# Fitting a helical minibinder to a RelE/ParE family toxin

A tryptophan on a short strand marks this site, flanked by the hydrophobic faces of the target's helices and a patch of acidic side chains. The target is a type II toxin-antitoxin system RelE/ParE family toxin from Alcaligenaceae, and the binder has 71 residues and two helices.

Target sequence: MLAVVWTDEALLDVQRLILFQLAHNGAEAVQDTAMGLFNFADGLPFNPRIWRQLKQFDGDVRRGLWSRYEIRYEIDDDTDELRVLRVFAQRENRST

Starting binder: DKEEKKKLKKILKRLKDRFQSAMETNFRALEKKKKNKGKLSKEEEEREKRMLKIFQNIVDAFDTMLDKLAQ

Every structure and outcome here is a computed prediction, with no affinity measurement behind it. Each step makes replacements in the incumbent, the best binder so far, and is judged against it.

## Step 1: Ile11Val and Leu15Ile

On the binder's first helix, Ile11 rests against target Ala27, Glu28 and Gln31, while Leu15 only grazes Val30, Gln31, Ala34 and Met35. Do these replacements reduce affinity?

Prediction: No, they raise it, and this variant becomes the incumbent.

Val11 trades target Glu28 for Val30, and Ile15 settles against Ile18, Ala34 and Met35. Binder Leu8 also gains contact with target Leu22 and Ala27. The beta-branched pair probably fits this hydrophobic surface more closely, though neither can be credited alone.

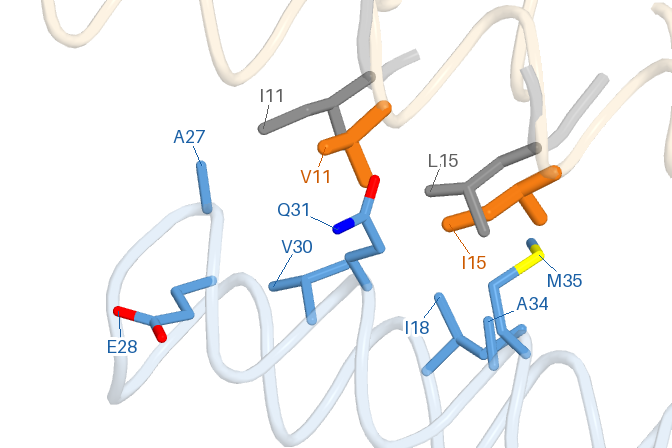
Ile11Val and Leu15Ile near target Ile18, Ala27, Val30 and Met35, with old side chains gray, new ones orange and target residues blue. The close-ups each come from a single predicted structure, whose polar contacts are dashed; only those that persist from model to model count as bonds in the text.

## Step 2: Glu4Asp and Ala22Ser

Binder Glu4 hydrogen-bonds to the backbone of target Ala27, and Ala22 lightly touches target Trp6 and Phe38. Does this pair make a weaker binder?

Prediction: Yes, far weaker, so it is dropped.

The shorter Asp4 loses the hydrogen bond, while Ser22 stays beside the same rings. A hydroxyl may be costly in that nonpolar setting, and serine favors helices less than alanine does.

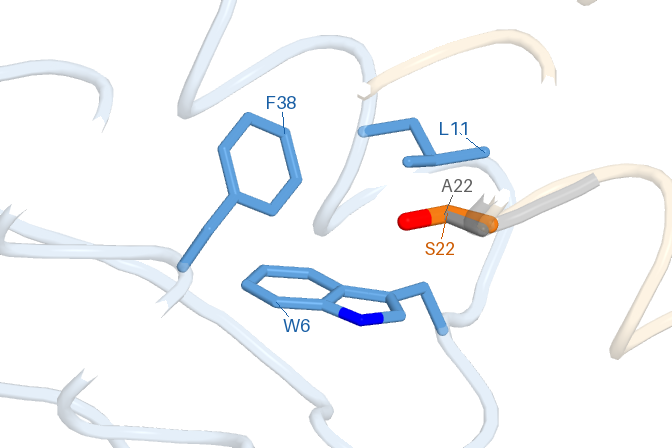
Ala22Ser beside target Trp6, Leu11 and Phe38.

## Step 3: Lys7Tyr and Met51Glu

Binder Lys7 brushes target Ala27, and Met51, on the second helix, brushes target Asp8. If built, would this variant beat the incumbent?

Prediction: Probably not; it would fall short.

Tyr7 meets target Ala27 and hydrogen-bonds to Gln31, but binder Val11 loses Ala27 and Val30. Glu51 puts a negative charge beside target Asp8. Repulsion and disturbed packing are both plausible costs.

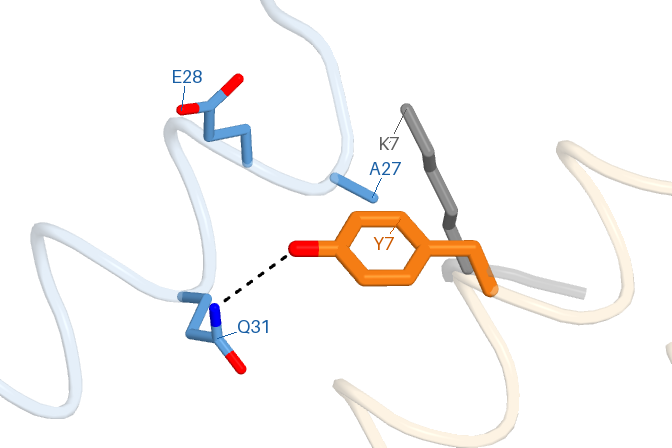
Lys7Tyr near target Ala27, Glu28 and Gln31.

## Step 4: Asn26Leu and Lys32Arg

Binder Asn26 lies against target Val5 and hydrogen-bonds to the backbone of Trp6. Lys32 skims target Thr79 and Asp80. Do these replacements lower affinity?

Prediction: Yes, sharply, and they are discarded.

The complex cannot be modelled with confidence, so the new contacts are unknown. Leucine's side chain cannot hydrogen-bond to a strand, making it the likelier cause.

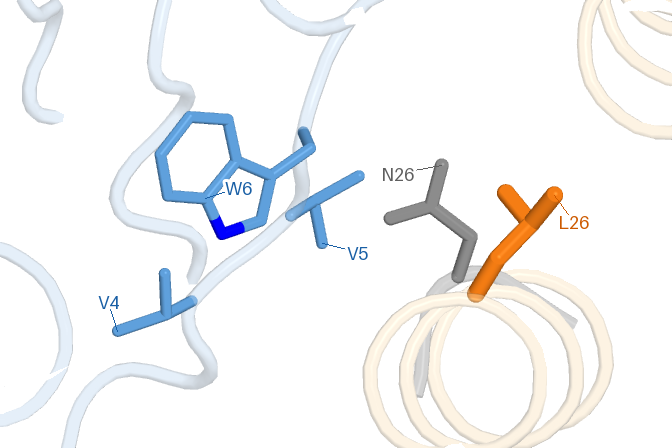
Asn26Leu with target Val4, Val5 and Trp6.

## Step 5: Met51Thr and Ile54Val

On the binder's second helix, Met51 just reaches target Asp8, and Ile54 sits against Asp8 and Leu12. Is this variant a weaker binder?

Prediction: No, a stronger one, and it becomes the incumbent.

Thr51 contacts target Asp8 and hydrogen-bonds to its backbone, while Val54 adds Leu11 to its partners. Together, the smaller side chains may let the helices nest better. Binder Glu4 loses its hydrogen bond here too, which hints that Ala22Ser was the larger problem in step 2.

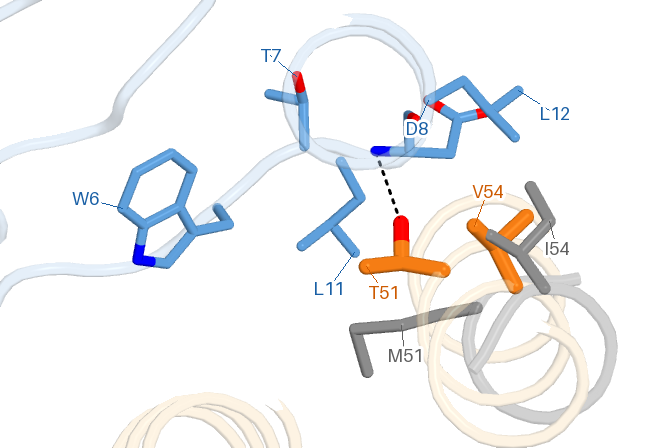
Met51Thr and Ile54Val near target Asp8, Leu11 and Leu12.

## Step 6: Leu8Tyr and Ala29Asn

Binder Leu8 leans on target Leu22 and Ala27, while Ala29 grazes target Val5 and Glu81. Would this variant outdo the incumbent?

Prediction: Probably not; it would fall far short.

Tyr8 keeps the same partners, and Asn29 meets target Ala3 and Val5 and hydrogen-bonds to Glu81. However, binder Val11 loses target Val30, and binder Arg14 and Ile15 lose Met35. The added bulk may pry the first helix away.

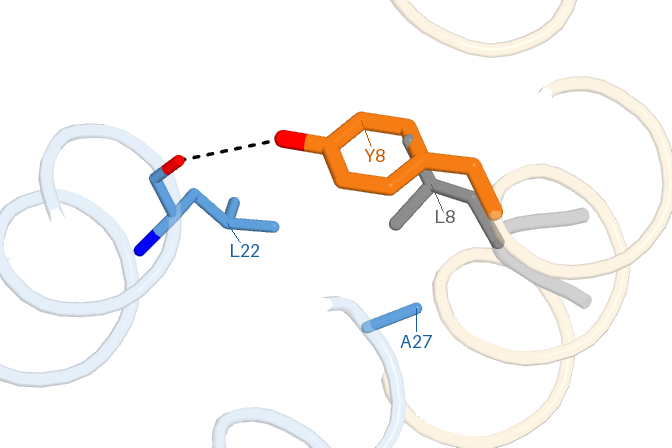
Leu8Tyr beside target Leu22 and Ala27.

## Step 7: Lys32Arg and Asn36Arg

Binder Lys32 now forms a salt bridge with target Asp80, and Asn36 has no lasting contact. Do these arginines reduce affinity?

Prediction: No, they leave it about as it is, and the incumbent stays.

Arg32 gives up the bridge and only brushes target Ala3, while Arg36 hydrogen-bonds to the backbone of Asp78. That Arg32 is tolerated here adds to the suspicion of Asn26Leu in step 4.

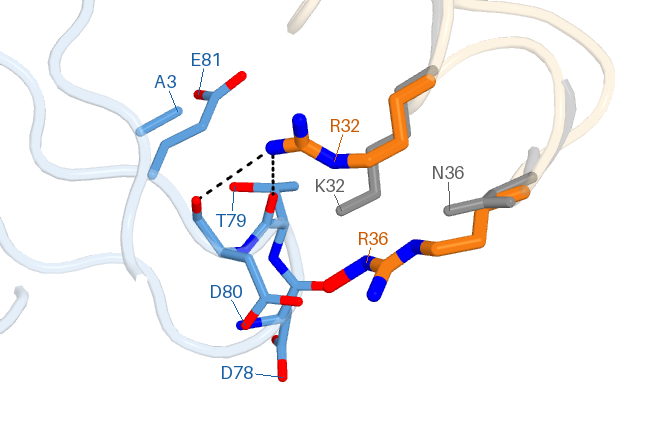
Lys32Arg and Asn36Arg near target Ala3, Asp78 and Asp80.

## Step 8: Asn26Phe and Lys33Asn

Binder Asn26 holds the backbone of target Trp6. Lys33 touches target Thr79 and pairs with Glu81, close to the like-charged Arg83. Do these replacements weaken binding?

Prediction: Yes, it is weaker, so neither is kept.

Phe26 only skims target Val5 and Trp6, and Asn33 hardly reaches Thr79. Both polar links disappear, and either loss could contribute.

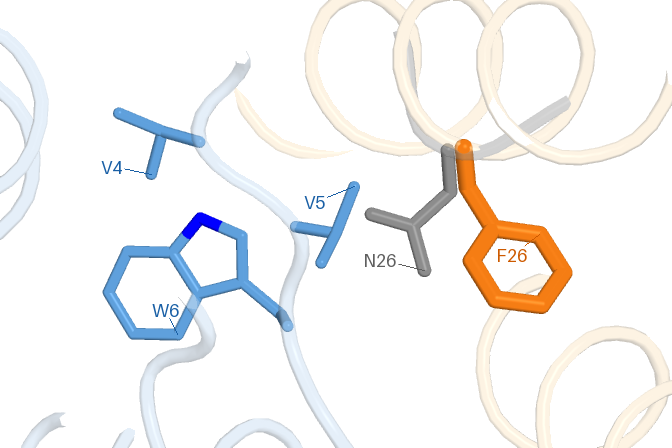
Asn26Phe near target Val4, Val5 and Trp6.

## Step 9: Asn36Arg and Asp67Glu

Neither binder Asn36 nor Asp67 engages the target steadily. Would this variant beat the incumbent?

Prediction: Probably not; they would be even.

Arg36 forms a salt bridge with target Asp80 and hydrogen-bonds to the backbone of Asp78 and Thr79, while Glu67 finds no partner. Water may compete for these loop contacts, limiting their value.

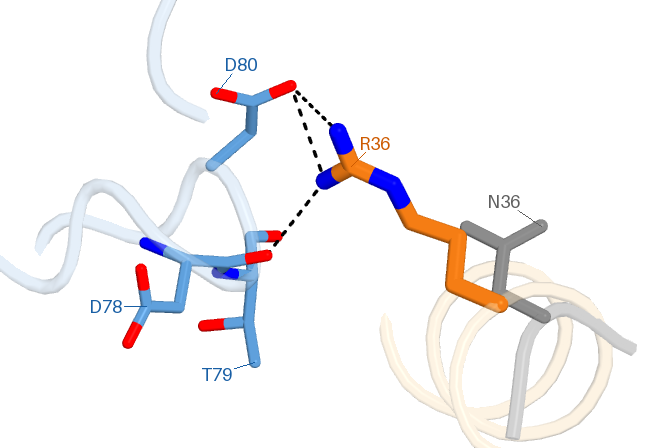
Asn36Arg beside target Asp78, Thr79 and Asp80.

## Step 10: Arg14Gln and Phe55Trp

Binder Arg14 hydrogen-bonds to target Gln31 and lies along Met35, and Phe55 contacts target Leu11. Does this pair cost affinity?

Prediction: No, affinity is about the same, and the incumbent remains.

Gln14 keeps the hydrogen bond but loses target Met35, while Trp55 only grazes Leu11. Position 14 appears not to need a charge.

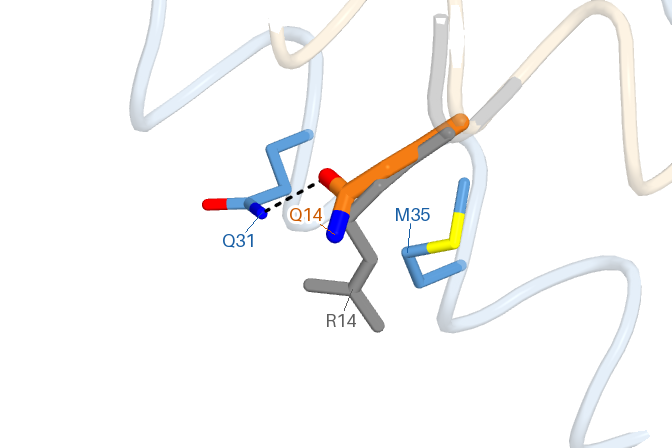
Arg14Gln near target Gln31 and Met35.

## Step 11: Arg14Lys and Asp67Glu

Binder Arg14 spans target Gln31 and Met35, whereas Asp67 has no regular partner. Is this variant a weaker binder?

Prediction: No, binding is essentially unchanged, and the incumbent stands.

Lys14 makes only glancing contact with both target residues, and Glu67 remains unengaged. The hydrogen bond to Gln31 therefore seems dispensable.

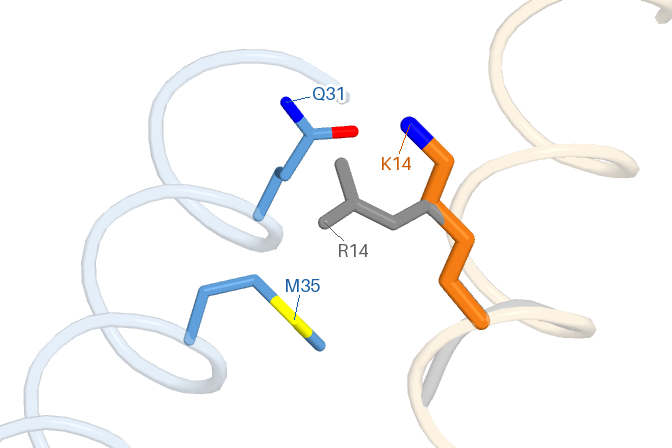
Arg14Lys beside target Gln31 and Met35.

## Step 12: Arg14Ile and Val54Gly

Binder Arg14 meets target Gln31 and Met35, and Val54 nestles among target Asp8, Leu11 and Leu12. Would this variant bind better than the incumbent?

Prediction: Probably not; it would fall behind.

Ile14 only brushes its neighbors, and Gly54 retains just a faint contact with target Leu11. Since position 14 tolerates other replacements, glycine is the stronger suspect: it removes packing and tends to destabilize helices.

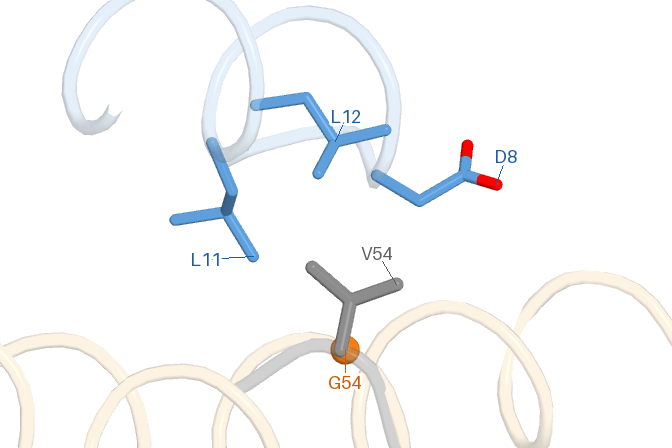
Val54Gly near target Asp8, Leu11 and Leu12.

## Step 13: Met23Ser and Asn36Arg

Binder Met23 and Asn36 both lack stable target contacts. Does replacing them reduce affinity?

Prediction: No, it stays about level, and neither is adopted.

Ser23 remains uninvolved. Arg36 again binds the target's Asp78 and Thr79 backbone and pairs with Asp80, suggesting that these links form readily but add little.

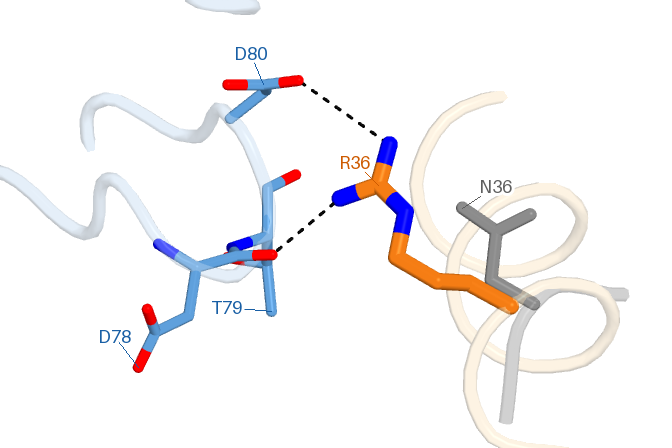
Asn36Arg with target Asp78, Thr79 and Asp80.

## Step 14: Lys7Phe and Asn36Arg

Binder Lys7 grazes target Ala27, and Asn36 holds nothing steadily. Does this pair weaken the binder?

Prediction: No, binding is much the same, so the incumbent holds.

Phe7 rests on target Ala27 and Glu28, but binder Val11 loses Ala27, so one contact may simply displace another. Arg36 bridges to target Asp80 again. Tolerance of a ring here points tentatively to Met51Glu as the cost in step 3.

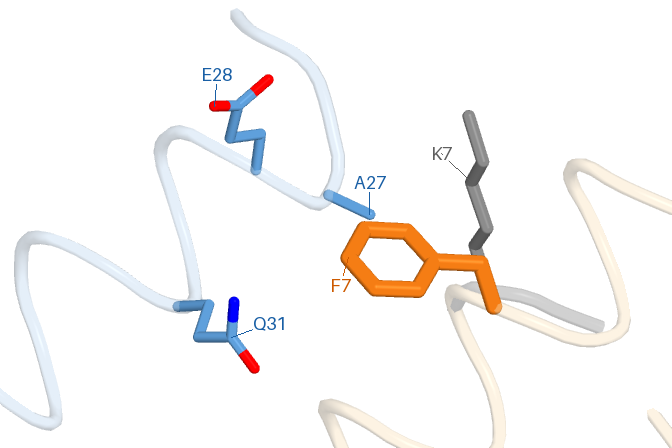
Lys7Phe near target Ala27, Glu28 and Gln31.

## Step 15: Lys9Ile and Arg14Lys

Binder Lys9 has no consistent partner, while Arg14 contacts target Gln31 and Met35. Would this variant overtake the incumbent?

Prediction: Probably not; the two would be level.

Ile9 finds no target surface to cover, and Lys14 skims both neighbors. A hydrophobic side chain presumably gains little where it meets nothing.

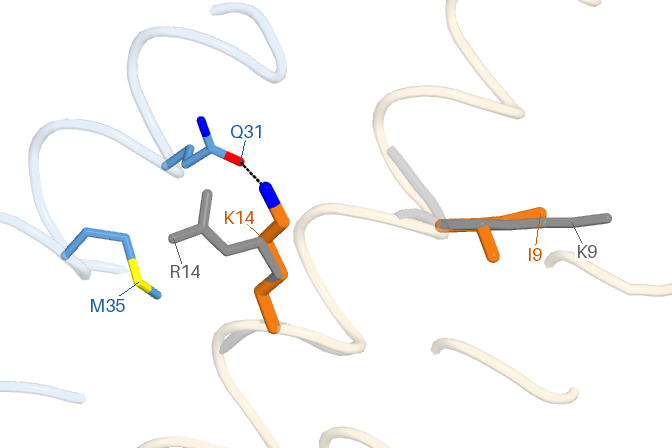
Lys9Ile and Arg14Lys, with target Gln31 and Met35.

## Step 16: Arg14Lys and Ala61Met

Binder Arg14 touches target Gln31 and Met35, and Ala61 just reaches target Gln15. Do these replacements lower affinity?

Prediction: No, they leave it roughly unchanged, and the incumbent stays.

Lys14 lies against target Met35, and Met61 extends to Gln15 and Leu19. Meanwhile binder Leu8 loses target Leu22, and Ile15 trades Ile18 for Val30. Packing seems redistributed more than improved.

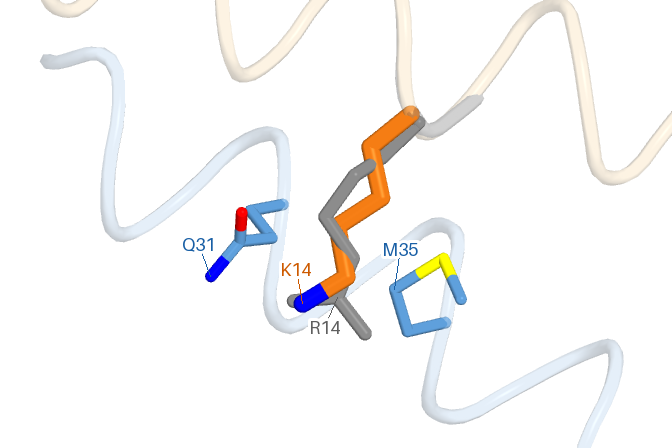
Arg14Lys near target Gln31 and Met35.

## Step 17: Arg18Tyr and Phe19Ile

Binder Arg18 covers target Met35 and Phe38, hydrogen-bonds to Asn39 and pairs with Asp42. Phe19 sits among target Leu11, Val14, Ile18 and Phe38. Is this variant a weaker binder?

Prediction: No, binding is about equal, and the incumbent is retained.

Tyr18 meets target Trp6 and Phe38 and hydrogen-bonds to Asp42, while Ile19 only grazes Leu11 and Phe38. The new ring may compensate for the lost one.

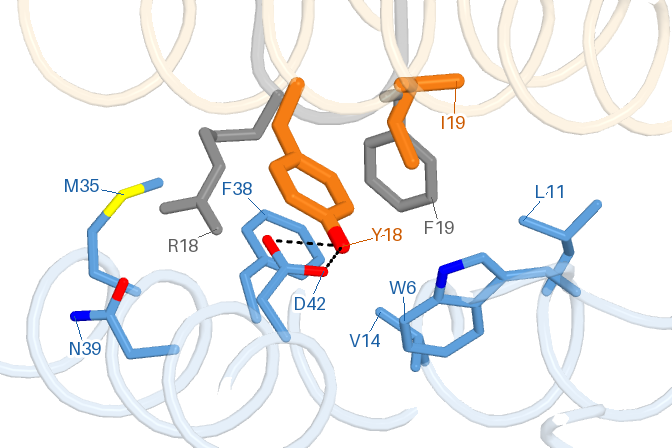
Arg18Tyr and Phe19Ile near target Trp6, Leu11, Phe38 and Asp42.

## Step 18: Lys33Leu and Lys49Glu

Binder Lys33 touches target Thr79 and pairs with Glu81 near Arg83, while Lys49 has no steady partner. Would this variant beat the incumbent?

Prediction: Probably not; they would tie.

Leu33 keeps only target Thr79, and Glu49 engages nothing. Losing attraction to Glu81 may be offset by losing repulsion from Arg83. This also suggests that Asn26Phe was the main cost in step 8.

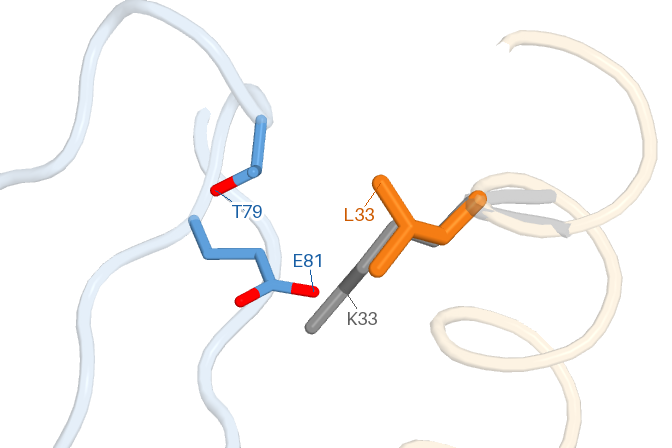
Lys33Leu beside target Thr79 and Glu81.

## What does this target want from a binder?

The best design comes from step 5 and carries Ile11Val, Leu15Ile, Met51Thr and Ile54Val. Its interface is modelled confidently, and it is predicted to bind far better than the starting design.

Final binder: DKEEKKKLKKVLKRIKDRFQSAMETNFRALEKKKKNKGKLSKEEEEREKRTLKVFQNIVDAFDTMLDKLAQ

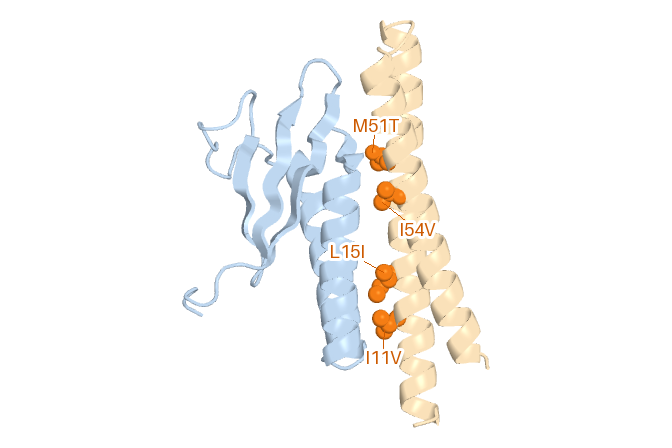
The final complex, target pale blue and binder pale orange, with side chains that differ from the start as orange spheres.

The predictions favor closely fitting hydrophobic side chains against the target's helices. Binder Leu8, Val11 and Ile15 cover the surface from target Ile18 to Met35, and Val54 meets Leu11 and Leu12. Binder Phe19 and Arg18 share target Phe38, although an isoleucine and tyrosine together serve about as well.

They also favor small polar side chains that reach the target's backbone: binder Asn26 at Trp6, and Thr51 at Asp8. Binder positions 14, 32, 33 and 36 are more forgiving, and extra salt bridges to the acidic patch bring no predicted gain.

The choices to avoid are hydrophobic residues at binder position 26, glycine at 54, an acid at 51, serine at 22, and added bulk at 8 and 29. Each warning is an inference, because every replacement comes paired with another.